# Design review: a minibinder for peptidoglycan-associated protein

The surface that this binder covers on peptidoglycan-associated protein consists of two helices and their adjoining loops. One helix is largely polar, with leucines set among charged and amide side chains. The other presents a tyrosine and several alanines, and a nearby loop adds a methionine.

Target sequence: MRADLAGEEEVRSAASVHEPPAIGAPSAQQPAGKESPLKDIFFDFDKSTMRDDAKPNLNEDLQWLNANPTAQITIEGHCDERGTAEYNLGLGERRATAIRDYLVAAGIDARRIKTVSFGKERPFVLGQDEAAWAWNRRAHFVVGGR

Starting binder, a helical design of 92 residues: GALEQYKKDLKRHRKSLKKAAKKYLPVKSKKLKKAAKKLIKKVDKLDMDELYKKAARLNFKFYLGYEKTKDPIYNAGSDDFFDVMVDVIASQ

In silico complex, binder last:
């Protein structure tokens, strides 16, 4: 019954939440990317495989990591609300791991990357429809320079 | 069985990666041309993990070439290596 989670940064104001589901939202842009210089990677329902349209964001993330070689990151795996907490904890870990494996294969030092799964416990956009769920199926990056 | 399918997938991915590398030999970048030539020479000895890693790395290297030059040939190469990478994972 809680509408929001403590510690959420920009949950309510994901600018496209009520506007563009048509373009495989959220395929293009992050809302307010200031707190993370890295772009989110989005997934289809119940999938941990990278979508074909993830390439632009993945390459921007790689370019940033290559340009900032001392940066440490944590990849957070996230899911929409459907399914059990336990199932989604595993799915979130598989999403984060898939992105880490790609970055490492592309040349990023594995020691710079941690993974964590929040399953469905940290929704980015609140809602019980595809518009919200599409935004919540993501790998999110946190720069952990501390 | 499973061994026959693995061998079939491996052969297909080697061929796909080699084809992509050959397609982009004409690029002006000496560095990328050299990487593609080296890959062509060794691709038939790569296992599935190595194919994935080579495809992922060439995807990124060609993307950097596109960001520097804005020449669309580099973005096309990046796309083709990304597709090989995705195909390798999908066959697993």
């Amino acid at each position: 019954m809680r509408a929001d989670l403590a510690g959420e940064e920009e949950v309510r104001s994901a600018a496209s939440v009520h506007e563009p589901p048509a373009i495989g939202a959220p395929s293009a842009q992050q809302p307010a990317g200031k707190e993370s210089p890295l772009k989110d990677i989005f997934f289809d329902f119940d999938k941990s495989t990278m979508r074909d349209d993830a390439k632009p964001n993945l390459n921007e993330d790689l370019q940033w990591l290559n340009a900032n070689p001392t940066a440490q990151i944590t990849i957070e795996g996230h899911c929409d609300e459907r399914g059990t907490a336990e199932y989604n904890l595993g799915l979130g870990e598989r999403r984060a791991t898939a992105i880490r494996d790609y970055l490492v294969a592309a040349g990023i030092d594995a020691r710079r990357i941690k993974t964590v799964s929040f399953g469905k416990e940290r929704p980015f956009v609140l809602g019980q429809d595809e518009a919200a769920w599409a935004w919540n199926r993501r790998a999110h990056f946190v720069v952990g320079g501390r | 069985g499973a061994l026959e399918q693995y061998k079939k997938d491996l052969k297909r991915h080697r061929k796909s990666l080699k084809k992509a590398a050959k397609k982009y030999l004409p690029v002006k970048s000496k560095k990328l041309k050299k990487a593609a030539k080296k890959l062509i020479k060794k691709v038939d000895k790569l296992d599935m993990d190595e194919l994935y890693k080579k495809a992922a790395r060439l995807n990124f290297k060609f993307y950097l070439g596109y960001e520097k030059t804005k020449d669309p040939i580099y973005n096309a190469g990046s796309d083709d290596f990304f597709d090989v990478m995705v195909d390798v994972i999908a066959s697993q």

All structures and affinity changes here are computed predictions, with nothing measured. Each trial edits the best design so far, called the reference, and is compared with it.

## Binder helices 3 and 4

Trial 1 makes Tyr63His/Glu67Gln in binder helix 3. The starting design has no reliable placement on the target, so neither original residue has contacts to report. Predicted affinity falls. The variant cannot be placed reliably either, and the effects of the two edits cannot be separated.

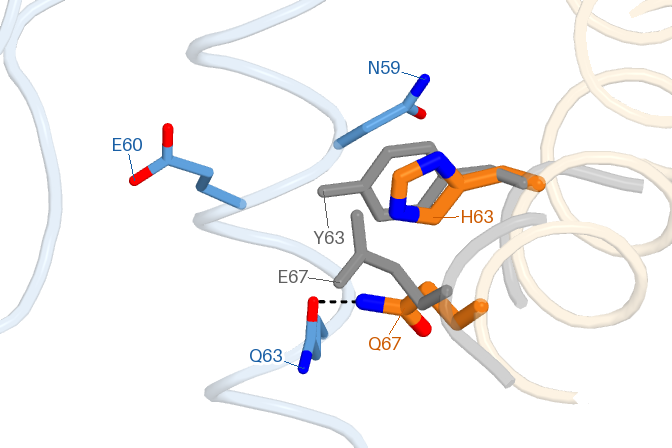
Tyr63His/Glu67Gln near target Asn59, Glu60 and Gln63, with old side chains in gray, new ones in orange and target residues in blue. Each close-up shows one of several predicted models, with close polar atoms joined by dashes; the text goes by what most predictions agree on, which may be fewer bonds.

Trial 2 makes Glu67Asp alone, shortening an acidic side chain whose partners are unknown. Predicted affinity decreases, and the starting design remains the reference. The binding mode is still uncertain, so no contacts explain the loss.

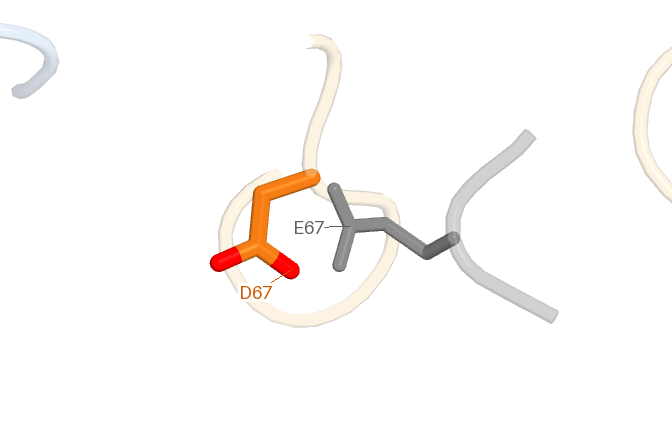
Glu67Asp, with the old binder laid onto the new pose and no target residue close enough to draw.

Trial 3 makes Met85Ala in binder helix 4, where the methionine likewise has no assignable contacts. Predicted affinity rises sharply, and this variant becomes the reference. The binder now takes a defined position, with Ala85 just grazing target Tyr102. Since alanine offers so little contact, the likely benefit is the removal of bulk that keeps the helix from seating.

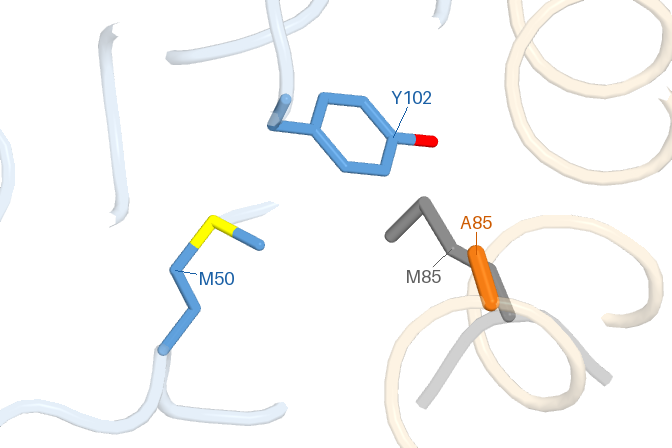
Met85Ala beside target Met50 and Tyr102.

## Along the target's polar helix

Trial 4 makes Asp83Lys in helix 4. The aspartate forms a salt bridge with target Lys55 but also lies near the negative charge of target Asp52. Predicted affinity is essentially unchanged, and the reference stands. Lys83 pairs with target Asp52, while target Lys55 gains a hydrogen bond and packing from binder Ser78 and loses packing from binder Asp79. These exchanges appear to cancel.

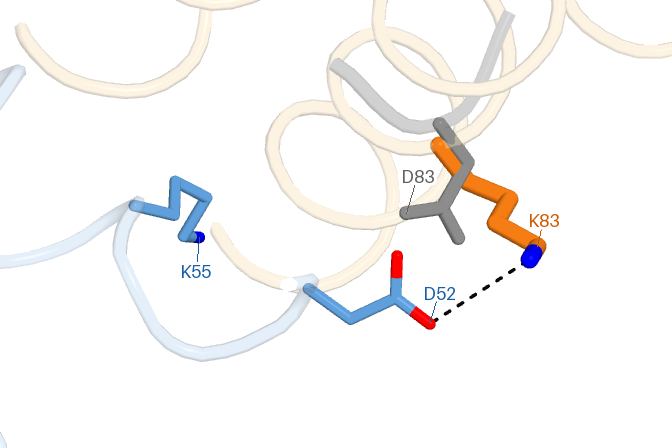
Asp83Lys with target Asp52 and Lys55.

Trial 5 makes Phe82Ile, replacing a helix 4 ring that rests against target Met50, Lys55, Leu58 and Tyr102. Predicted affinity falls steeply. The binder no longer has a dependable pose, which suggests that a shorter, branched side chain cannot span this patch as the ring does.

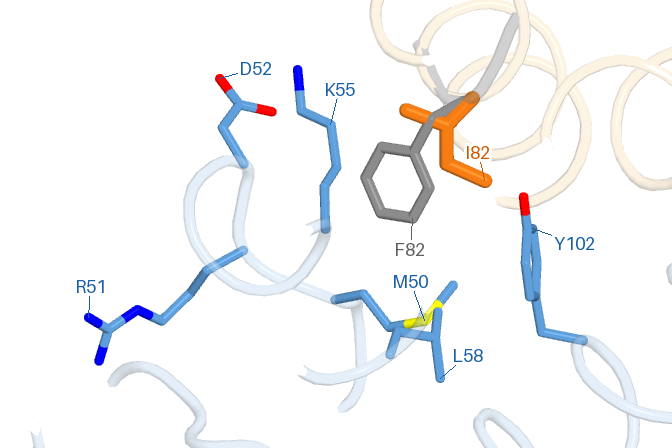
Phe82Ile laid onto the earlier design's pose, among target Met50, Arg51, Asp52, Lys55, Leu58 and Tyr102.

Trial 6 combines Tyr63Trp/Asp83Lys. Binder Tyr63 lies against target Asn59 and Gln63 and hydrogen-bonds to the latter, while Asp83 pairs with target Lys55. Predicted affinity increases, and both edits are carried forward.

Trp63 covers target Asn59, Glu60 and Gln63, whereas Lys83 only brushes target Asp52. Target Lys55 gains packing from binder Asn59 and loses it from binder Asp79. Binder Phe60 trades contact with target Asn66 for target Asn59, and binder Ser78 moves its hydrogen bond from target Asn59 to Lys55. Because Asp83Lys alone is neutral, the broader tryptophan ring is the likely source of the gain, though it may depend on the lysine being present.

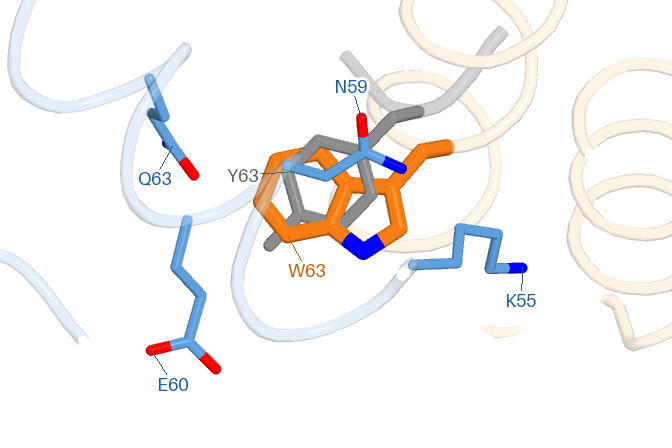
Tyr63Trp with target Lys55, Asn59, Glu60 and Gln63.

## The binder's tail and the edge at target Ala105

Trial 7 makes Gln92Arg at the binder's C-terminus, which has no lasting contact with the target. Predicted affinity holds level, and the edit is not kept. Arginine finds no steady partner either, so the position probably lies outside the interface.

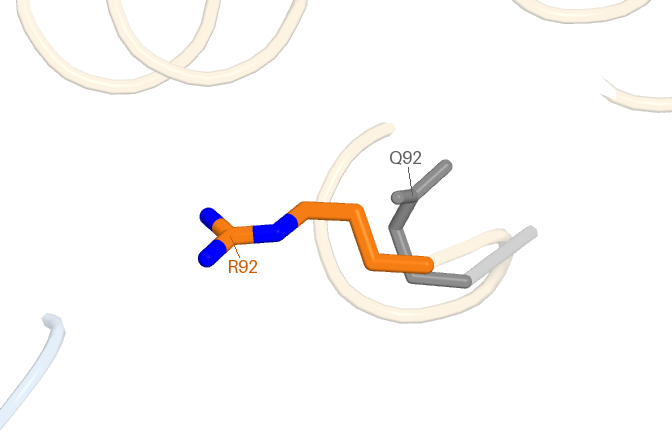
Gln92Arg, with no target residue near enough to draw.

Trial 8 makes Arg57Leu in helix 3. The arginine hydrogen-bonds to the backbone of target Ala105 and leans on target Ala106. The result is a large decrease in predicted affinity. Leucine only skims the two alanines. Backbone carbonyls at the end of a helix are often free to accept hydrogen bonds, and the loss plausibly comes from removing a donor long enough to reach one.

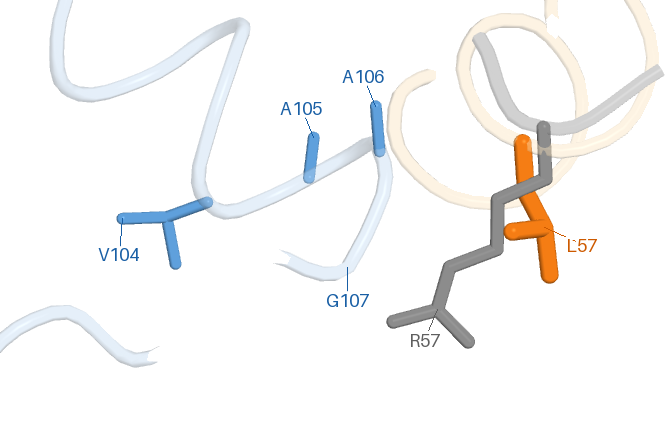
Arg57Leu beside target Val104, Ala105, Ala106 and Gly107.

Trial 9 makes Tyr52Leu, also in helix 3, where the tyrosine sits against target Tyr102 and Ala105. Predicted affinity rises, making this the new reference. Leu52 keeps only the Ala105 contact, but helix 4 gains packing: binder Ala85 on target Tyr102, binder Val86 on target Met50, and binder Ile89 on target Ala98. A smaller side chain on one helix seems to let its neighbor settle closer.

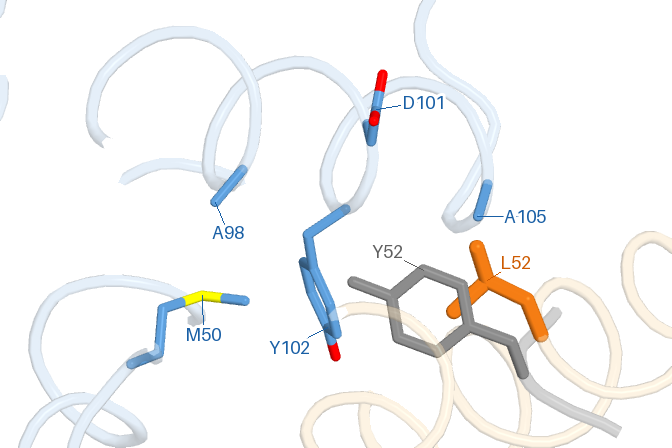
Tyr52Leu with target Met50, Ala98, Asp101, Tyr102 and Ala105.

## The middle of the interface

Trial 10 makes Phe82Gln. In the current reference, the ring contacts target Asp52, Ala54, Lys55, Leu58 and Tyr102. Predicted affinity stays about the same, and Phe82 is retained. The variant is modelled in a different pose, with Gln82 packing against and hydrogen-bonding to target Lys114 and Thr115. The tie therefore reflects another binding mode and does not show that glutamine can do the ring's job.

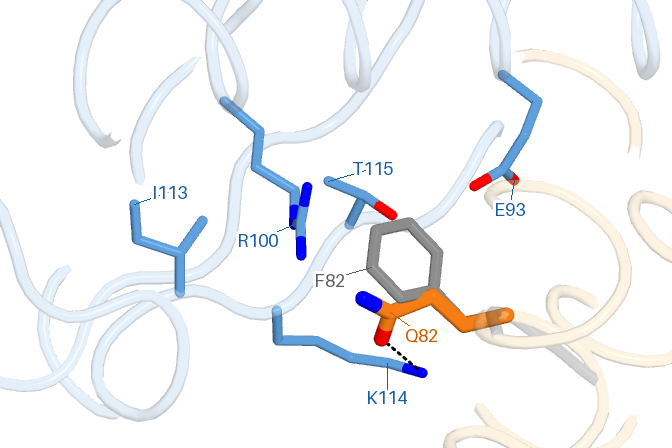
Phe82Gln, with the old binder laid onto the new pose near target Glu93, Arg100, Ile113, Lys114 and Thr115.

Trial 11 makes Asn59Tyr in helix 3. This binder asparagine touches target Lys55 and hydrogen-bonds to the target's own Asn59 and Tyr102. Predicted affinity falls sharply. No trustworthy pose remains, probably because the ring is too large for the space between the proteins.

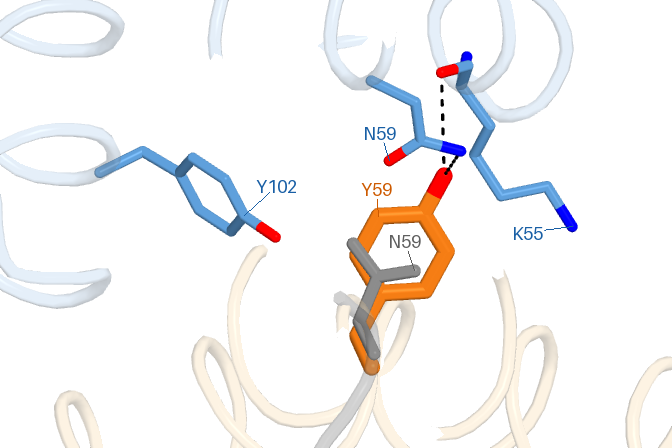
Binder Asn59Tyr with target Lys55, Asn59 and Tyr102.

Trial 12 makes Phe60Ile at the next position, where the ring lies across target Asn59, Leu62 and Gln63. Predicted affinity decreases greatly. The binder's placement becomes uncertain, suggesting that hydrophobicity alone cannot replace the reach and flat face of phenylalanine.

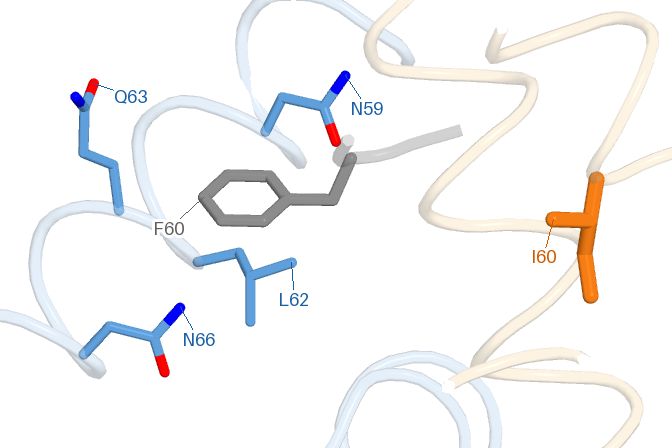
Phe60Ile laid onto the earlier design's pose, beside target Asn59, Leu62, Gln63 and Asn66.

Trial 13 makes Asn59Ser, shortening the binder residue that links target Asn59 and Tyr102. There is no appreciable change in predicted affinity, and the reference keeps asparagine. Serine makes only faint contact with target Lys55 and Tyr102. The asparagine's hydrogen bonds thus look dispensable, and small size seems to matter more.

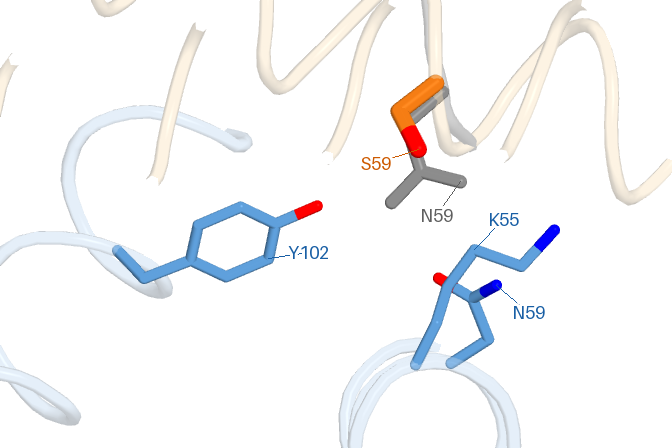
Binder Asn59Ser with target Lys55, Asn59 and Tyr102.

## Around target Ala105 and Lys55

Trial 14 makes Arg57Thr, replacing the side chain that reaches target Ala106 and the backbone of target Ala105. Predicted affinity falls. Threonine makes only glancing contact with Ala105 and is presumably too short to keep the hydrogen bond. The contacts do not explain why it costs less than leucine.

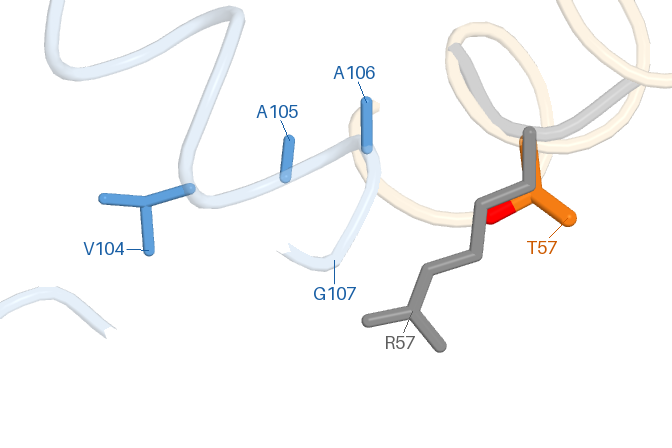
Arg57Thr beside target Val104, Ala105, Ala106 and Gly107.

Trial 15 combines Asn59Trp/Asn75Tyr. Binder Asn59 hydrogen-bonds to target Asn59 and Tyr102, and binder Asn75, in helix 4, to target Lys55. A steep fall in predicted affinity follows. The variant has no reliable pose. Crowding at position 59 would fit the tyrosine result, but neither edit is tested alone, so either or both may be responsible.

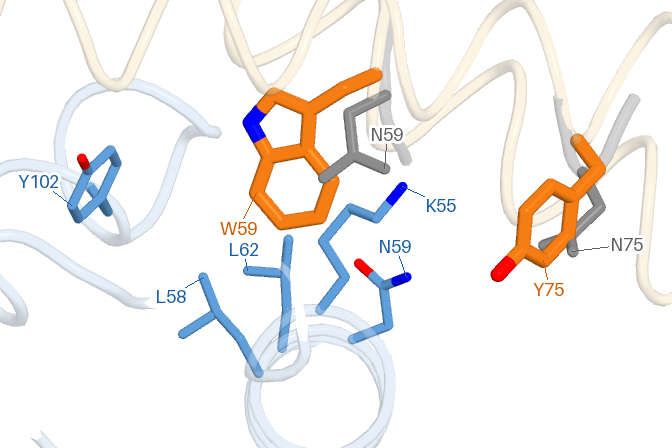
Binder Asn59Trp/Asn75Tyr with target Lys55, Leu58, Asn59, Leu62 and Tyr102.

Trial 16 makes Phe82Tyr, adding a hydroxyl to the ring that sits among target Asp52, Ala54, Lys55, Leu58 and Tyr102. Predicted affinity is effectively unchanged, so the reference stands. Tyr82 contacts target Met50, Asp52, Lys55 and Tyr102 and hydrogen-bonds to the backbone of target Arg51. That bond may be offset by lost packing on target Ala54 and Leu58, or by the cost of taking a hydroxyl out of water.

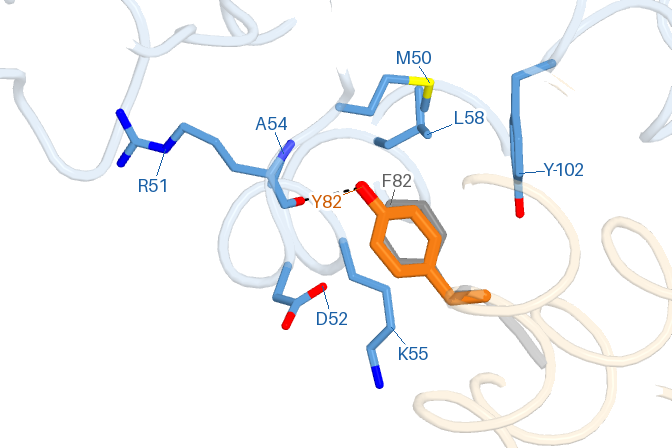
Phe82Tyr among target Met50, Arg51, Asp52, Ala54, Lys55, Leu58 and Tyr102.

Trial 17 makes Arg57Pro, at the binder's contact with target Ala105 and Ala106. Predicted affinity decreases sharply, and the binder can no longer be placed with confidence. Proline removes the hydrogen-bond donor and probably also distorts helix 3.

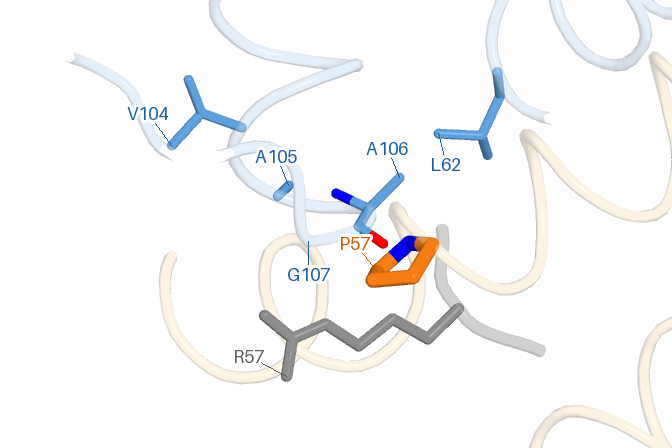
Arg57Pro laid onto the earlier design's pose, near target Leu62, Val104, Ala105, Ala106 and Gly107.

## The whole interface

The best design is the variant from trial 9, which carries Tyr52Leu/Tyr63Trp/Asp83Lys/Met85Ala. Its predicted affinity is far above that of the start, and its interface is modelled with confidence.

Final sequence: GALEQYKKDLKRHRKSLKKAAKKYLPVKSKKLKKAAKKLIKKVDKLDMDELLKKAARLNFKFWLGYEKTKDPIYNAGSDDFFKVAVDVIASQ

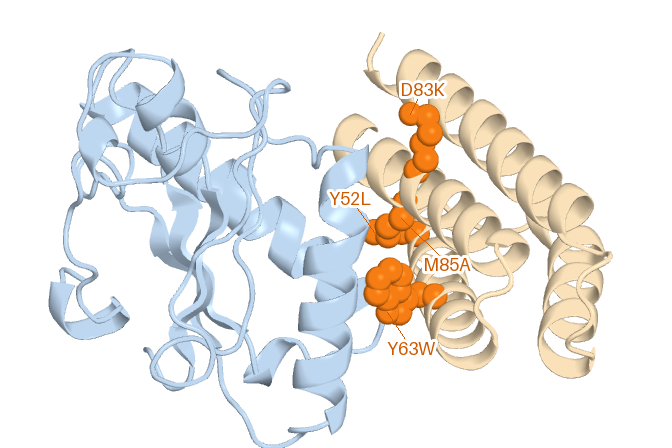
The final complex, with the target in pale blue, the binder in pale orange and the side chains that differ from the start as orange spheres.

The predictions favor a binder that lays aromatic rings along the target's polar helix. Binder position 82 reaches target Lys55 and Tyr102 with either phenylalanine or tyrosine, binder Phe60 covers target Asn59, Leu62 and Gln63, and binder Trp63 appears to help over target Asn59 and Glu60. At the edge, binder Arg57 supplies a long donor to the backbone of target Ala105 and outperforms every replacement tried. Binder Asn75, Ser78 and Asp79 give target Lys55 polar partners, though none is tested individually.

Where the binder approaches target Tyr102, the predictions favor modest size: alanine over methionine at position 85, leucine over tyrosine at 52, and asparagine or serine at 59. The charge changes tried alone at binder positions 83 and 92 make little difference. The choices predicted to cost the most are isoleucine in place of the rings at 60 and 82, leucine or proline at 57, and bulk at 59 or 85.